# Shaping a nanobody against a Treponema cofactor biosynthesis protein

The starting design is a nanobody (VHH) that sits against helices and strands of the dinitrogenase iron-molybdenum cofactor biosynthesis protein from Treponema, mainly through its CDR2 loop. Every structure and binding effect described here is computed, and nothing has been measured.

Target sequence: MAYKIAIGTSDKKSVNLHFGEIESVSVYEVNESDGSYSFLEERKITRDPEKEECESGCSCGSNFAVKVGEVVSDCTYFLVAKIGPKPHRLLQENKVNCLEAPFEIEEAVSKLNGYYISHKKRESHVF

Starting nanobody: DVQLVESGGGLVQPGGSLRLSCAASESLFDKMDLAWYRQGPGEQRELVAVIILRTMKPYADSVKGRFTISRDNAKNMVYLLMSNLRPEDTAVYYCNRWEGSPWGQGTQVTVSS

In silico complex, binder last:
Amino acid sequence: MAYKIAIGTSDKKSVNLHFGEIESVSVYEVNESDGSYSFLEERKITRDPEKEECESGCSCGSNFAVKVGEVVSDCTYFLVAKIGPKPHRLLQENKVNCLEAPFEIEEAVSKLNGYYISHKKRESHVF
Amino acid sequence: DVQLVESGGGLVQPGGSLRLSCAASESLFDKMDLAWYRQGPGEQRELVAVIILRTMKPYADSVKGRFTISRDNAKNMVYLLMSNLRPEDTAVYYCNRWEGSPWGQGTQVTVSS
Repeated sequence: MAYKIAIGTSDKKSVNLHFGEIESVSVYEVNESDGSYSFLEERKITRDPEKEECESGCSCGSNFAVKVGEVVSDCTYFLVAKIGPKPHRLLQENKVNCLEAPFEIEEAVSKLNGYYISHKKRESHVF
Repeated sequence: DVQLVESGGGLVQPGGSLRLSCAASESLFDKMDLAWYRQGPGEQRELVAVIILRTMKPYADSVKGRFTISRDNAKNMVYLLMSNLRPEDTAVYYCNRWEGSPWGQGTQVTVSS
């Protein structure tokens, strides 16, 4: 069994992009059984130029967060280096589990897969 | 061995809020991945929330958006803020290192009218 994870990364080694800086996400497939992962694709995030204007009271992060949520809707987790509370809440509303994980990808994925297995096996007799 | 002591449980009405506390007895707290678990009547213990690598805070789907895990390293404390509580959240709640230590006594949370 496998699941997808989206990562804000500029170098495919570290989770190093803040949510607001993301122009694309790197999507990986993670093997549940051993936590191994492989790159699947890079997905571009298209900003709406008409909505990038930051007027008084504007919610540039709101439109962007909704767009990002759609792009990563098939991913179990979305890792970024940092995210503010408003876009984080909007991603939750789109059922995207966004996590601040400013670490090397290998370390973050390994730890997170341990959690994924524990959560999936909450009624399990293993562990 | 690190000892972790849970407190803050009680009886609360549906829709209410409660904050659980977990106190560590030792100074190695900073290096721990810390978690809250719960065990409902007749059920196995399940992982509810964890802080991994200090910042990653995944939650069980059943509590996501309602519960918040946090830590205070200066006080060697972990917290679980529970809001919009439901009868199915009724359980004994345990704090532990994510990869396991001896279990404490836990703290009972009962959500009932």

Numbering is sequential along each chain and follows no antibody scheme. The binder's Leu47, Val50, Ile52, Pro58 and Trp98 gather around target Tyr115, which also hydrogen bonds to the backbone of binder Tyr59 and Ala60. The binder's Asp33 forms a salt bridge with target Lys111, while its Leu53, Thr55 and Met56 meet the target's stretch from Glu100 to Lys111. Each mutant is made from the best design so far, the current lead, and compared with it.

## 1. Lysine 57 to tryptophan

Binder Lys57 only grazes target Leu99, so what happens when it becomes tryptophan? The mutant is predicted to bind worse and is dropped. It has no reliable placement on the target, which leaves the cause unclear.

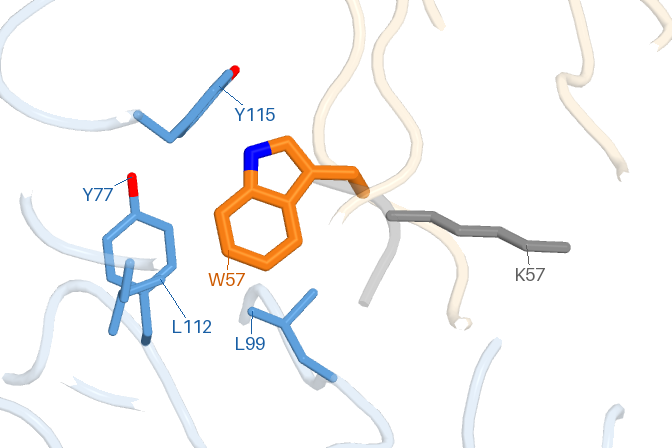
Lysine 57 (gray) to tryptophan (orange), with target Tyr77, Leu99, Leu112 and Tyr115 in blue. Each close-up shows one of several predicted models, with close polar atoms joined by dashes; the description keeps to bonds found in a majority of the models.

## 2. Leucine 53 to proline, threonine 55 to tyrosine

Binder Leu53 rests against target Phe103, Glu107 and Lys111, and binder Thr55 hydrogen bonds to the backbone of target Glu100. How do proline and tyrosine fare in their places? The modelled interface deteriorates sharply, and no trustworthy pose emerges. Proline may strain the loop or tyrosine may crowd it, but their effects cannot be separated.

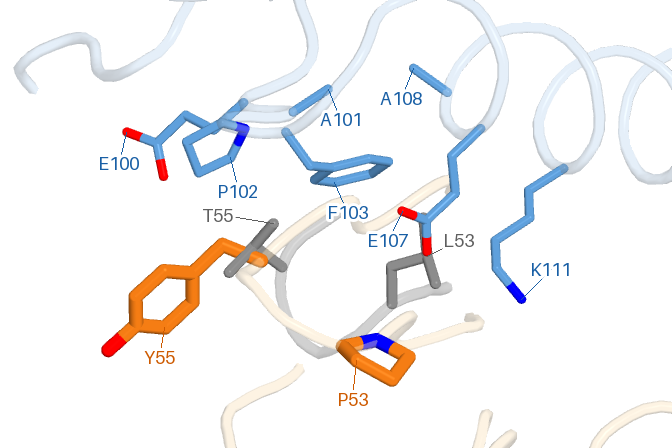
Leucine 53 to proline and threonine 55 to tyrosine, with target Glu100, Phe103, Glu107 and Lys111.

## 3. Lysine 57 to alanine, tyrosine 59 to leucine

Binder Lys57 brushes target Leu99, while the backbone of binder Tyr59 bonds to target Tyr115. What follows when they become alanine and leucine? This is expected to be a weaker binder. Its position is uncertain, and neither replacement can be blamed alone.

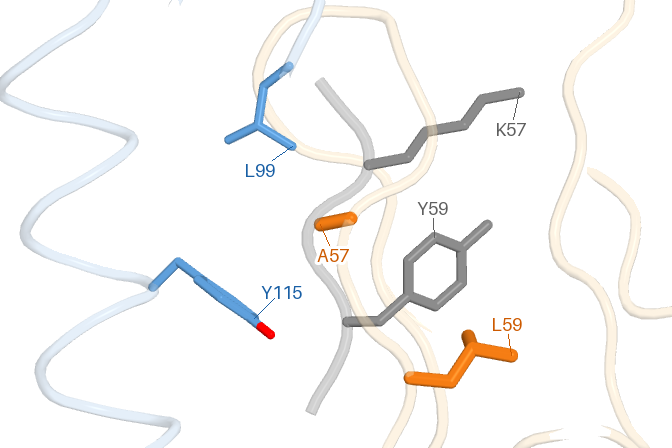
Lysine 57 to alanine and tyrosine 59 to leucine, with target Leu99 and Tyr115.

## 4. Tyrosine 59 to lysine

Binder Tyr59 reaches target Tyr115 through its backbone, so what does a lysine side chain change? The replacement is predicted to be very harmful, leaving no dependable pose. Lysine has the same backbone atoms, which suggests that the tyrosine side chain has a role of its own.

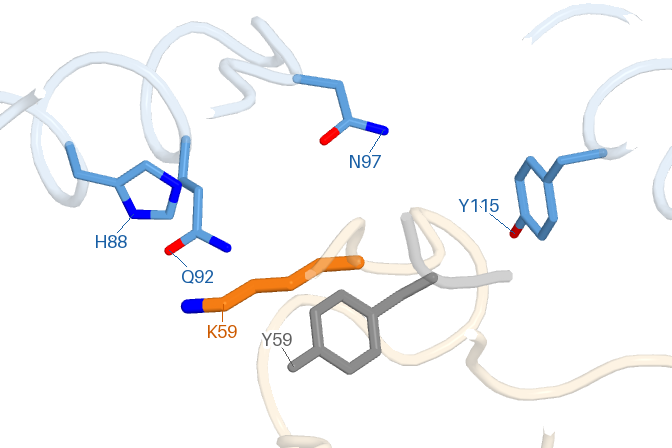
Tyrosine 59 to lysine, laid onto the earlier pose, with target His88, Gln92, Asn97 and Tyr115.

## 5. Threonine 55 to valine

What if binder Thr55, hydrogen bonded to the backbone of target Glu100, becomes the similarly shaped but nonpolar valine? The mutant is predicted to bind better and becomes the current lead. Val55 lies against target Pro102 and Phe103, and binder Met56 trades target Ala108 for Leu99. Hydrophobic contact probably makes up for the lost bond.

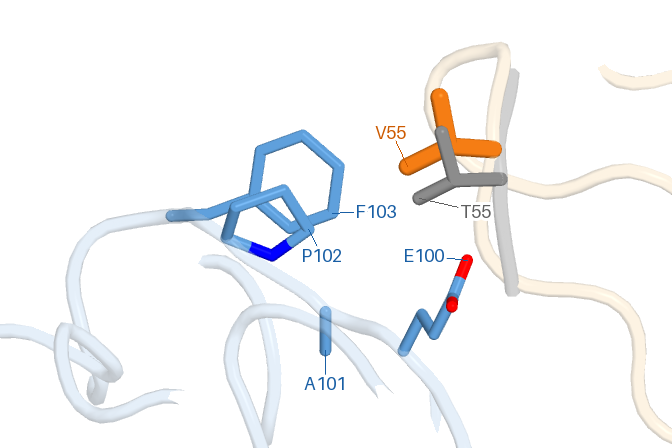
Threonine 55 to valine, with target Glu100, Ala101, Pro102 and Phe103.

## 6. Tryptophan 98 to tyrosine

In CDR3, binder Trp98 covers target Gly114 and Tyr115. How does tyrosine compare? It is inferior by the score, so tryptophan stays. Tyr98 only skims target Gly114, Tyr115 and Ser118, and binder Met56 returns from target Leu99 to Ala108. In this setting, the smaller ring seems to fill the space less well.

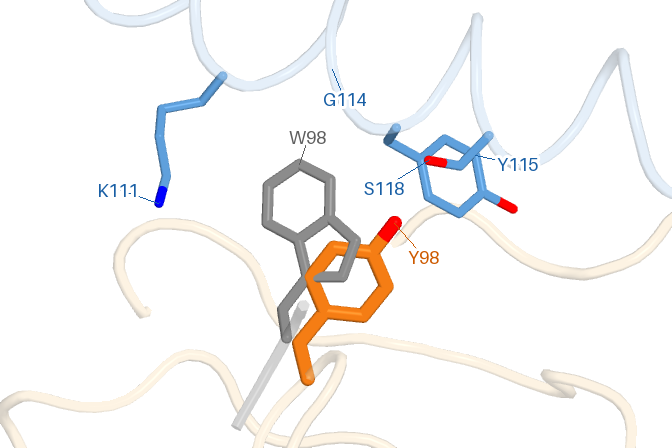
Tryptophan 98 to tyrosine, with target Gly114, Tyr115 and Ser118.

## 7. Proline 58 to tyrosine

Binder Pro58 leans on target Tyr115. What does tyrosine do there? The mutant is predicted to bind far worse and cannot be placed with confidence. A long, rigid ring may be too much for the space.

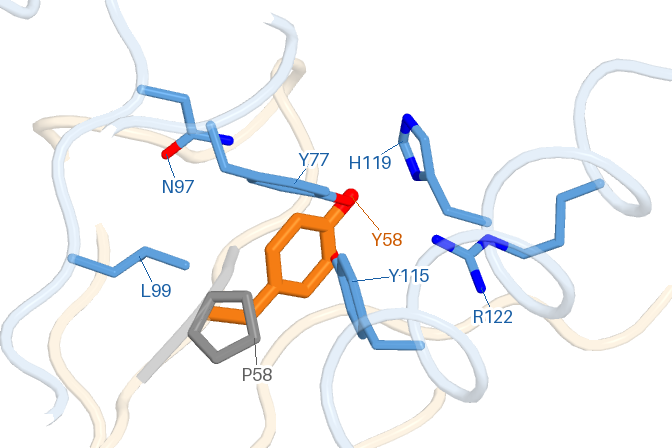
Proline 58 to tyrosine, laid onto the earlier pose, with target Tyr77, Leu99, Tyr115 and His119.

## 8. Tyrosine 59 to asparagine

How does small, neutral asparagine serve in place of binder Tyr59, whose backbone bonds to target Tyr115? A much weaker binder is expected, with no settled pose. The tyrosine ring may help hold this stretch of backbone in position.

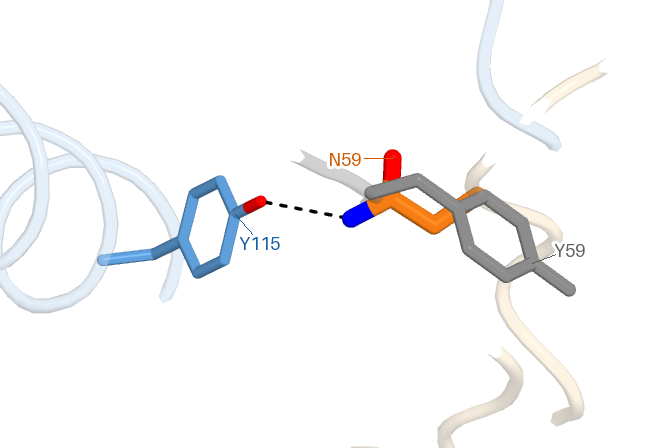
Tyrosine 59 to asparagine, with target Tyr115.

## 9. Tyrosine 59 to tryptophan

And if binder Tyr59, with that same bond to target Tyr115, becomes another aromatic residue? Tryptophan is predicted to be very harmful, and the binding geometry is unresolved. Since lysine and asparagine also lose, the position may need tyrosine's particular size and shape.

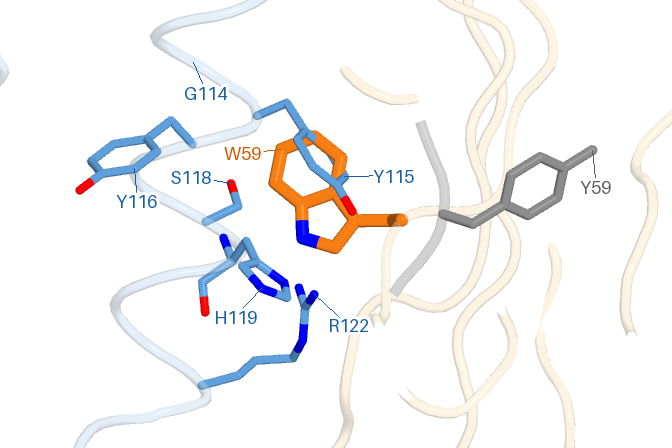
Tyrosine 59 to tryptophan, laid onto the earlier pose, with target Tyr115, Ser118 and His119.

## 10. Isoleucine 52 to valine

In the current lead, binder Ile52 presses against target Lys111. What is the effect of shortening it to valine? The modelled interface deteriorates. No reliable pose shows why, though the missing carbon may loosen the fit against the lysine's hydrocarbon stem.

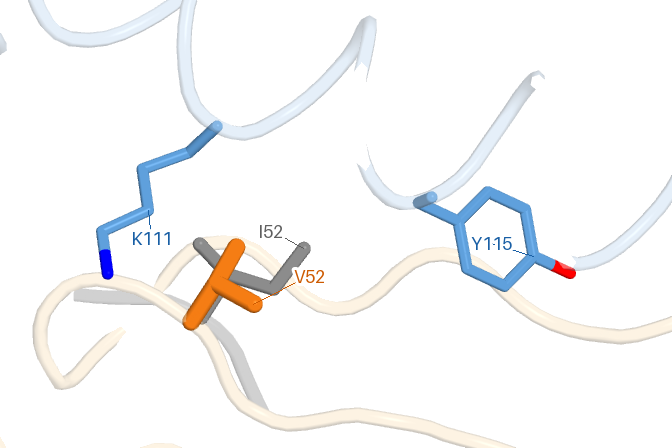
Isoleucine 52 to valine, with target Lys111 and Tyr115.

## 11. Valine 55 to threonine, proline 58 to leucine

Binder Val55 touches target Pro102 and Phe103, and binder Pro58 touches target Tyr115. What comes of restoring threonine while introducing leucine? The modelled interface improves greatly, and both replacements enter the current lead.

Leu58 nestles among target Tyr77, Leu99, Leu112 and Tyr115. Thr55 regains its bond to the backbone of target Glu100 and lies against that residue and Phe103, while binder Met56 adds target Ala108. Only Leu58 distinguishes this mutant from the starting design, so it accounts for the gain over the start, probably by filling a hydrophobic patch that proline only partly covers.

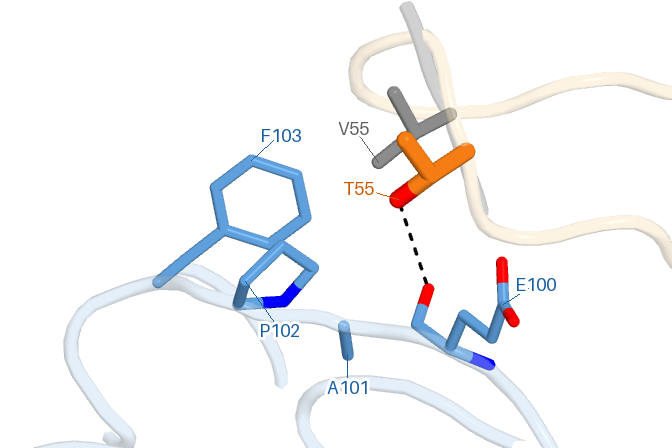
Valine 55 to threonine, with target Glu100, Ala101, Pro102 and Phe103.

## 12. Tryptophan 98 to tyrosine

Binder Trp98 still covers target Gly114 and Tyr115. How does tyrosine fare alongside binder Thr55 and Leu58? This time it is superior by the score and is carried forward. Tyr98 touches and hydrogen bonds to target His119, which binder Leu47 also reaches, while Thr55 loses target Phe103. The contrast with mutant 6 suggests that the CDR2 residues influence what CDR3 can reach.

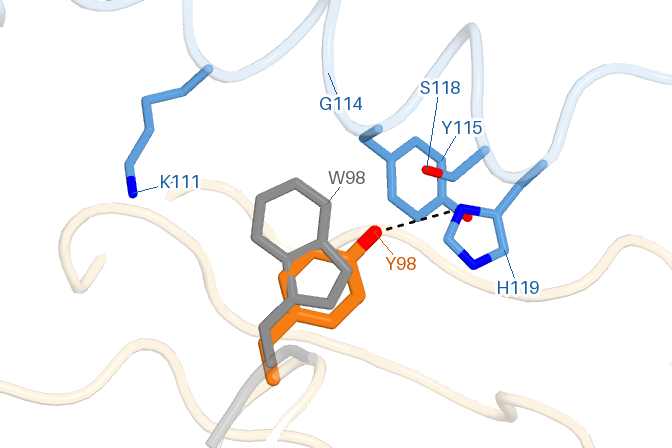
Tryptophan 98 to tyrosine, with target Gly114, Tyr115, Ser118 and His119.

## 13. Aspartate 33 to serine, leucine 58 to tyrosine

Binder Asp33 pairs with target Lys111, and binder Leu58 fills the patch around target Leu112. What do serine and tyrosine make of these sites? The mutant is predicted to bind far worse and lacks a credible pose. Serine removes the salt bridge's negative charge, but tyrosine at 58 is already unfavorable in mutant 7, so serine's share is unknown.

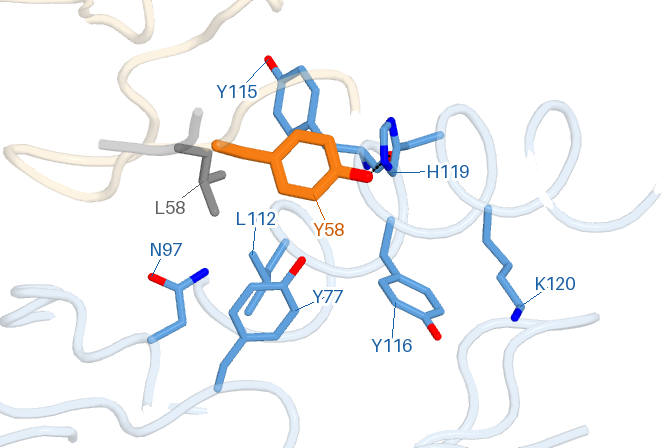
Leucine 58 to tyrosine, with target Tyr77, Leu112, Tyr115 and His119.

## 14. Leucine 53 to tyrosine

Binder Leu53 spans target Phe103, Glu107 and Lys111. What happens with an aromatic ring there? The modelled interface deteriorates badly. Tyr53 keeps only target Phe103. Binder Leu47 loses its contact with target His119, binder Tyr98 loses its hydrogen bond there, and binder Thr55 fits less closely against target Glu100. The extra bulk seems to disturb even distant contacts.

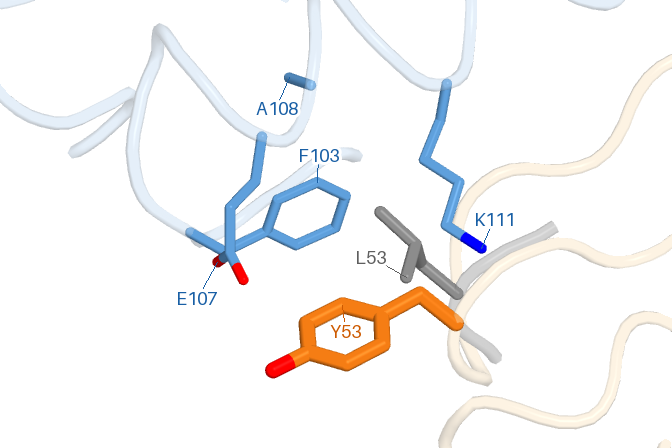
Leucine 53 to tyrosine, with target Phe103, Glu107, Ala108 and Lys111.

## 15. Leucine 58 to proline

What if binder Leu58, in contact with target Tyr77, Leu99, Leu112 and Tyr115, returns to proline? The result is expected to be a far weaker binder. Pro58 reaches only target Tyr115, and the nanobody shifts. Binder Leu47 and Val50 leave target Tyr115, and Leu47 also leaves target His119. Binder Lys31 and Asp33 gain contacts with target Lys111, as does binder Leu53 with target Ala101, apparently without compensating. Leucine likely anchors the whole pose.

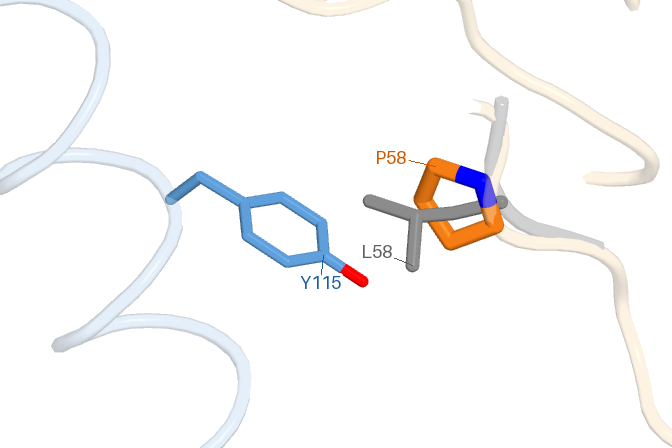
Leucine 58 to proline, with the old binder laid onto the new pose beside target Tyr115.

## 16. Isoleucine 52 to threonine

Binder Ile52 now touches target Lys111 and Tyr115. How does polar threonine perform there? It is far inferior by the score, with no convincing placement. Together with the valine result, this suggests a need for isoleucine's full nonpolar bulk.

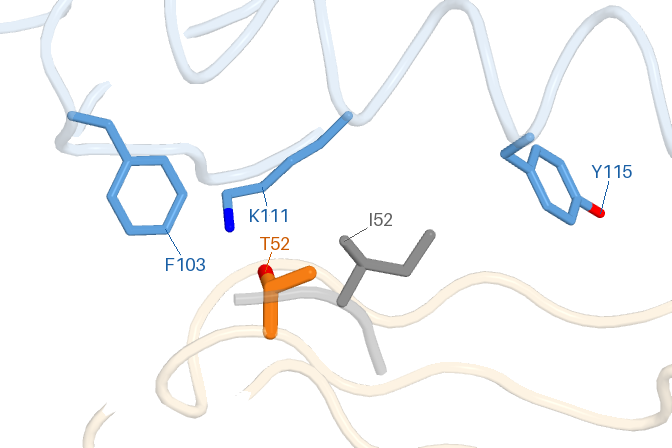
Isoleucine 52 to threonine, with target Phe103, Lys111 and Tyr115.

## 17. Lysine 57 to methionine

Binder Lys57 makes only glancing contact with target Leu99. What does uncharged methionine change? The replacement is predicted to be harmless but brings no clear gain, so lysine stays. Met57 touches target Leu99 just as lightly. Given tryptophan's result, a slender, flexible chain may matter more here than charge.

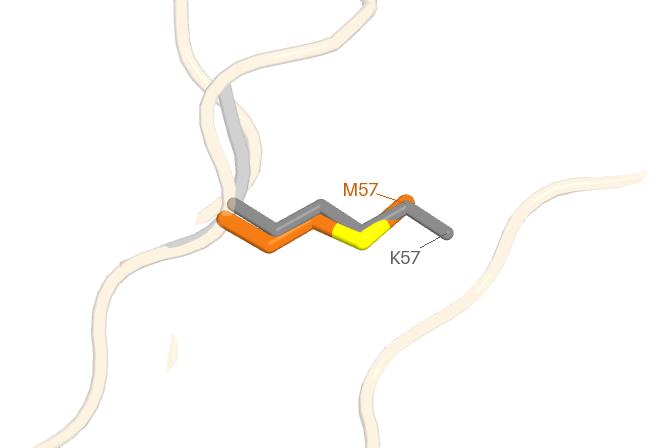
Lysine 57 to methionine, with no target residue close enough to be drawn.

## 18. Leucine 58 to lysine

How does lysine fare in place of binder Leu58, among target Tyr77, Leu99, Leu112 and Tyr115? The mutant is predicted to bind far worse, and its pose is in doubt. Burying a charge in this largely nonpolar patch is probably costly.

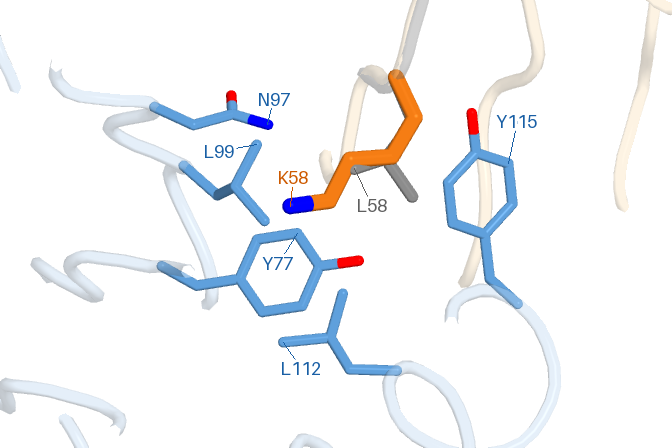
Leucine 58 to lysine, laid onto the earlier pose, with target Tyr77, Leu99, Leu112 and Tyr115.

## What this target wants from a binder

The best design is mutant 12, which is predicted to bind far better than the start. It carries proline 58 to leucine and tryptophan 98 to tyrosine, and its interface is modelled with confidence.

Final sequence: DVQLVESGGGLVQPGGSLRLSCAASESLFDKMDLAWYRQGPGEQRELVAVIILRTMKLYADSVKGRFTISRDNAKNMVYLLMSNLRPEDTAVYYCNRYEGSPWGQGTQVTVSS

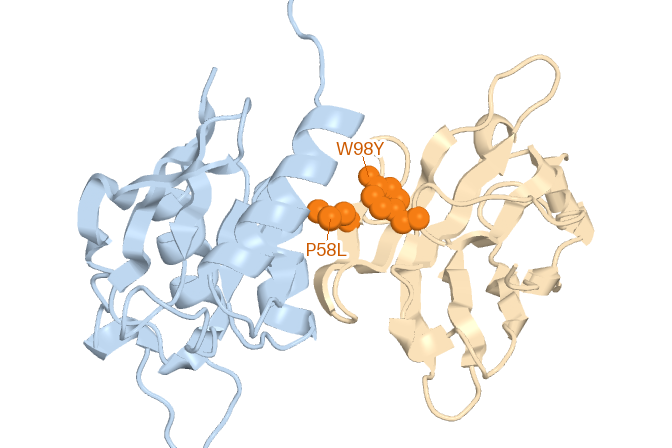
The final complex, with the target pale blue, the binder pale orange and the side chains that differ from the start as orange spheres.

The predictions favor a binder that surrounds target Tyr115 with closely fitting nonpolar side chains. Leucine at binder position 58 brings the largest gain, reaching target Tyr77, Leu99 and Leu112 as well. Binder Ile52 and Leu53 are preferred beside target Lys111. Binder Leu47, Val50, Met56 and the Asp33 salt bridge also belong to the interface, though none is tested alone.

Binder position 55 suits a small branched residue: valine is favored alongside Pro58, but only threonine is tried with Leu58. At binder position 98, tyrosine is favored once Thr55 and Leu58 are present and it can bond to target His119. Binder position 59 is best left as tyrosine, for reasons the contacts do not explain, and 57 accepts lysine or methionine.

In the binder, the predictions argue against proline, tyrosine or lysine at 58, smaller residues at 52, tyrosine at 53 and tryptophan at 57. Across this surface, they favor a close fit over added bulk.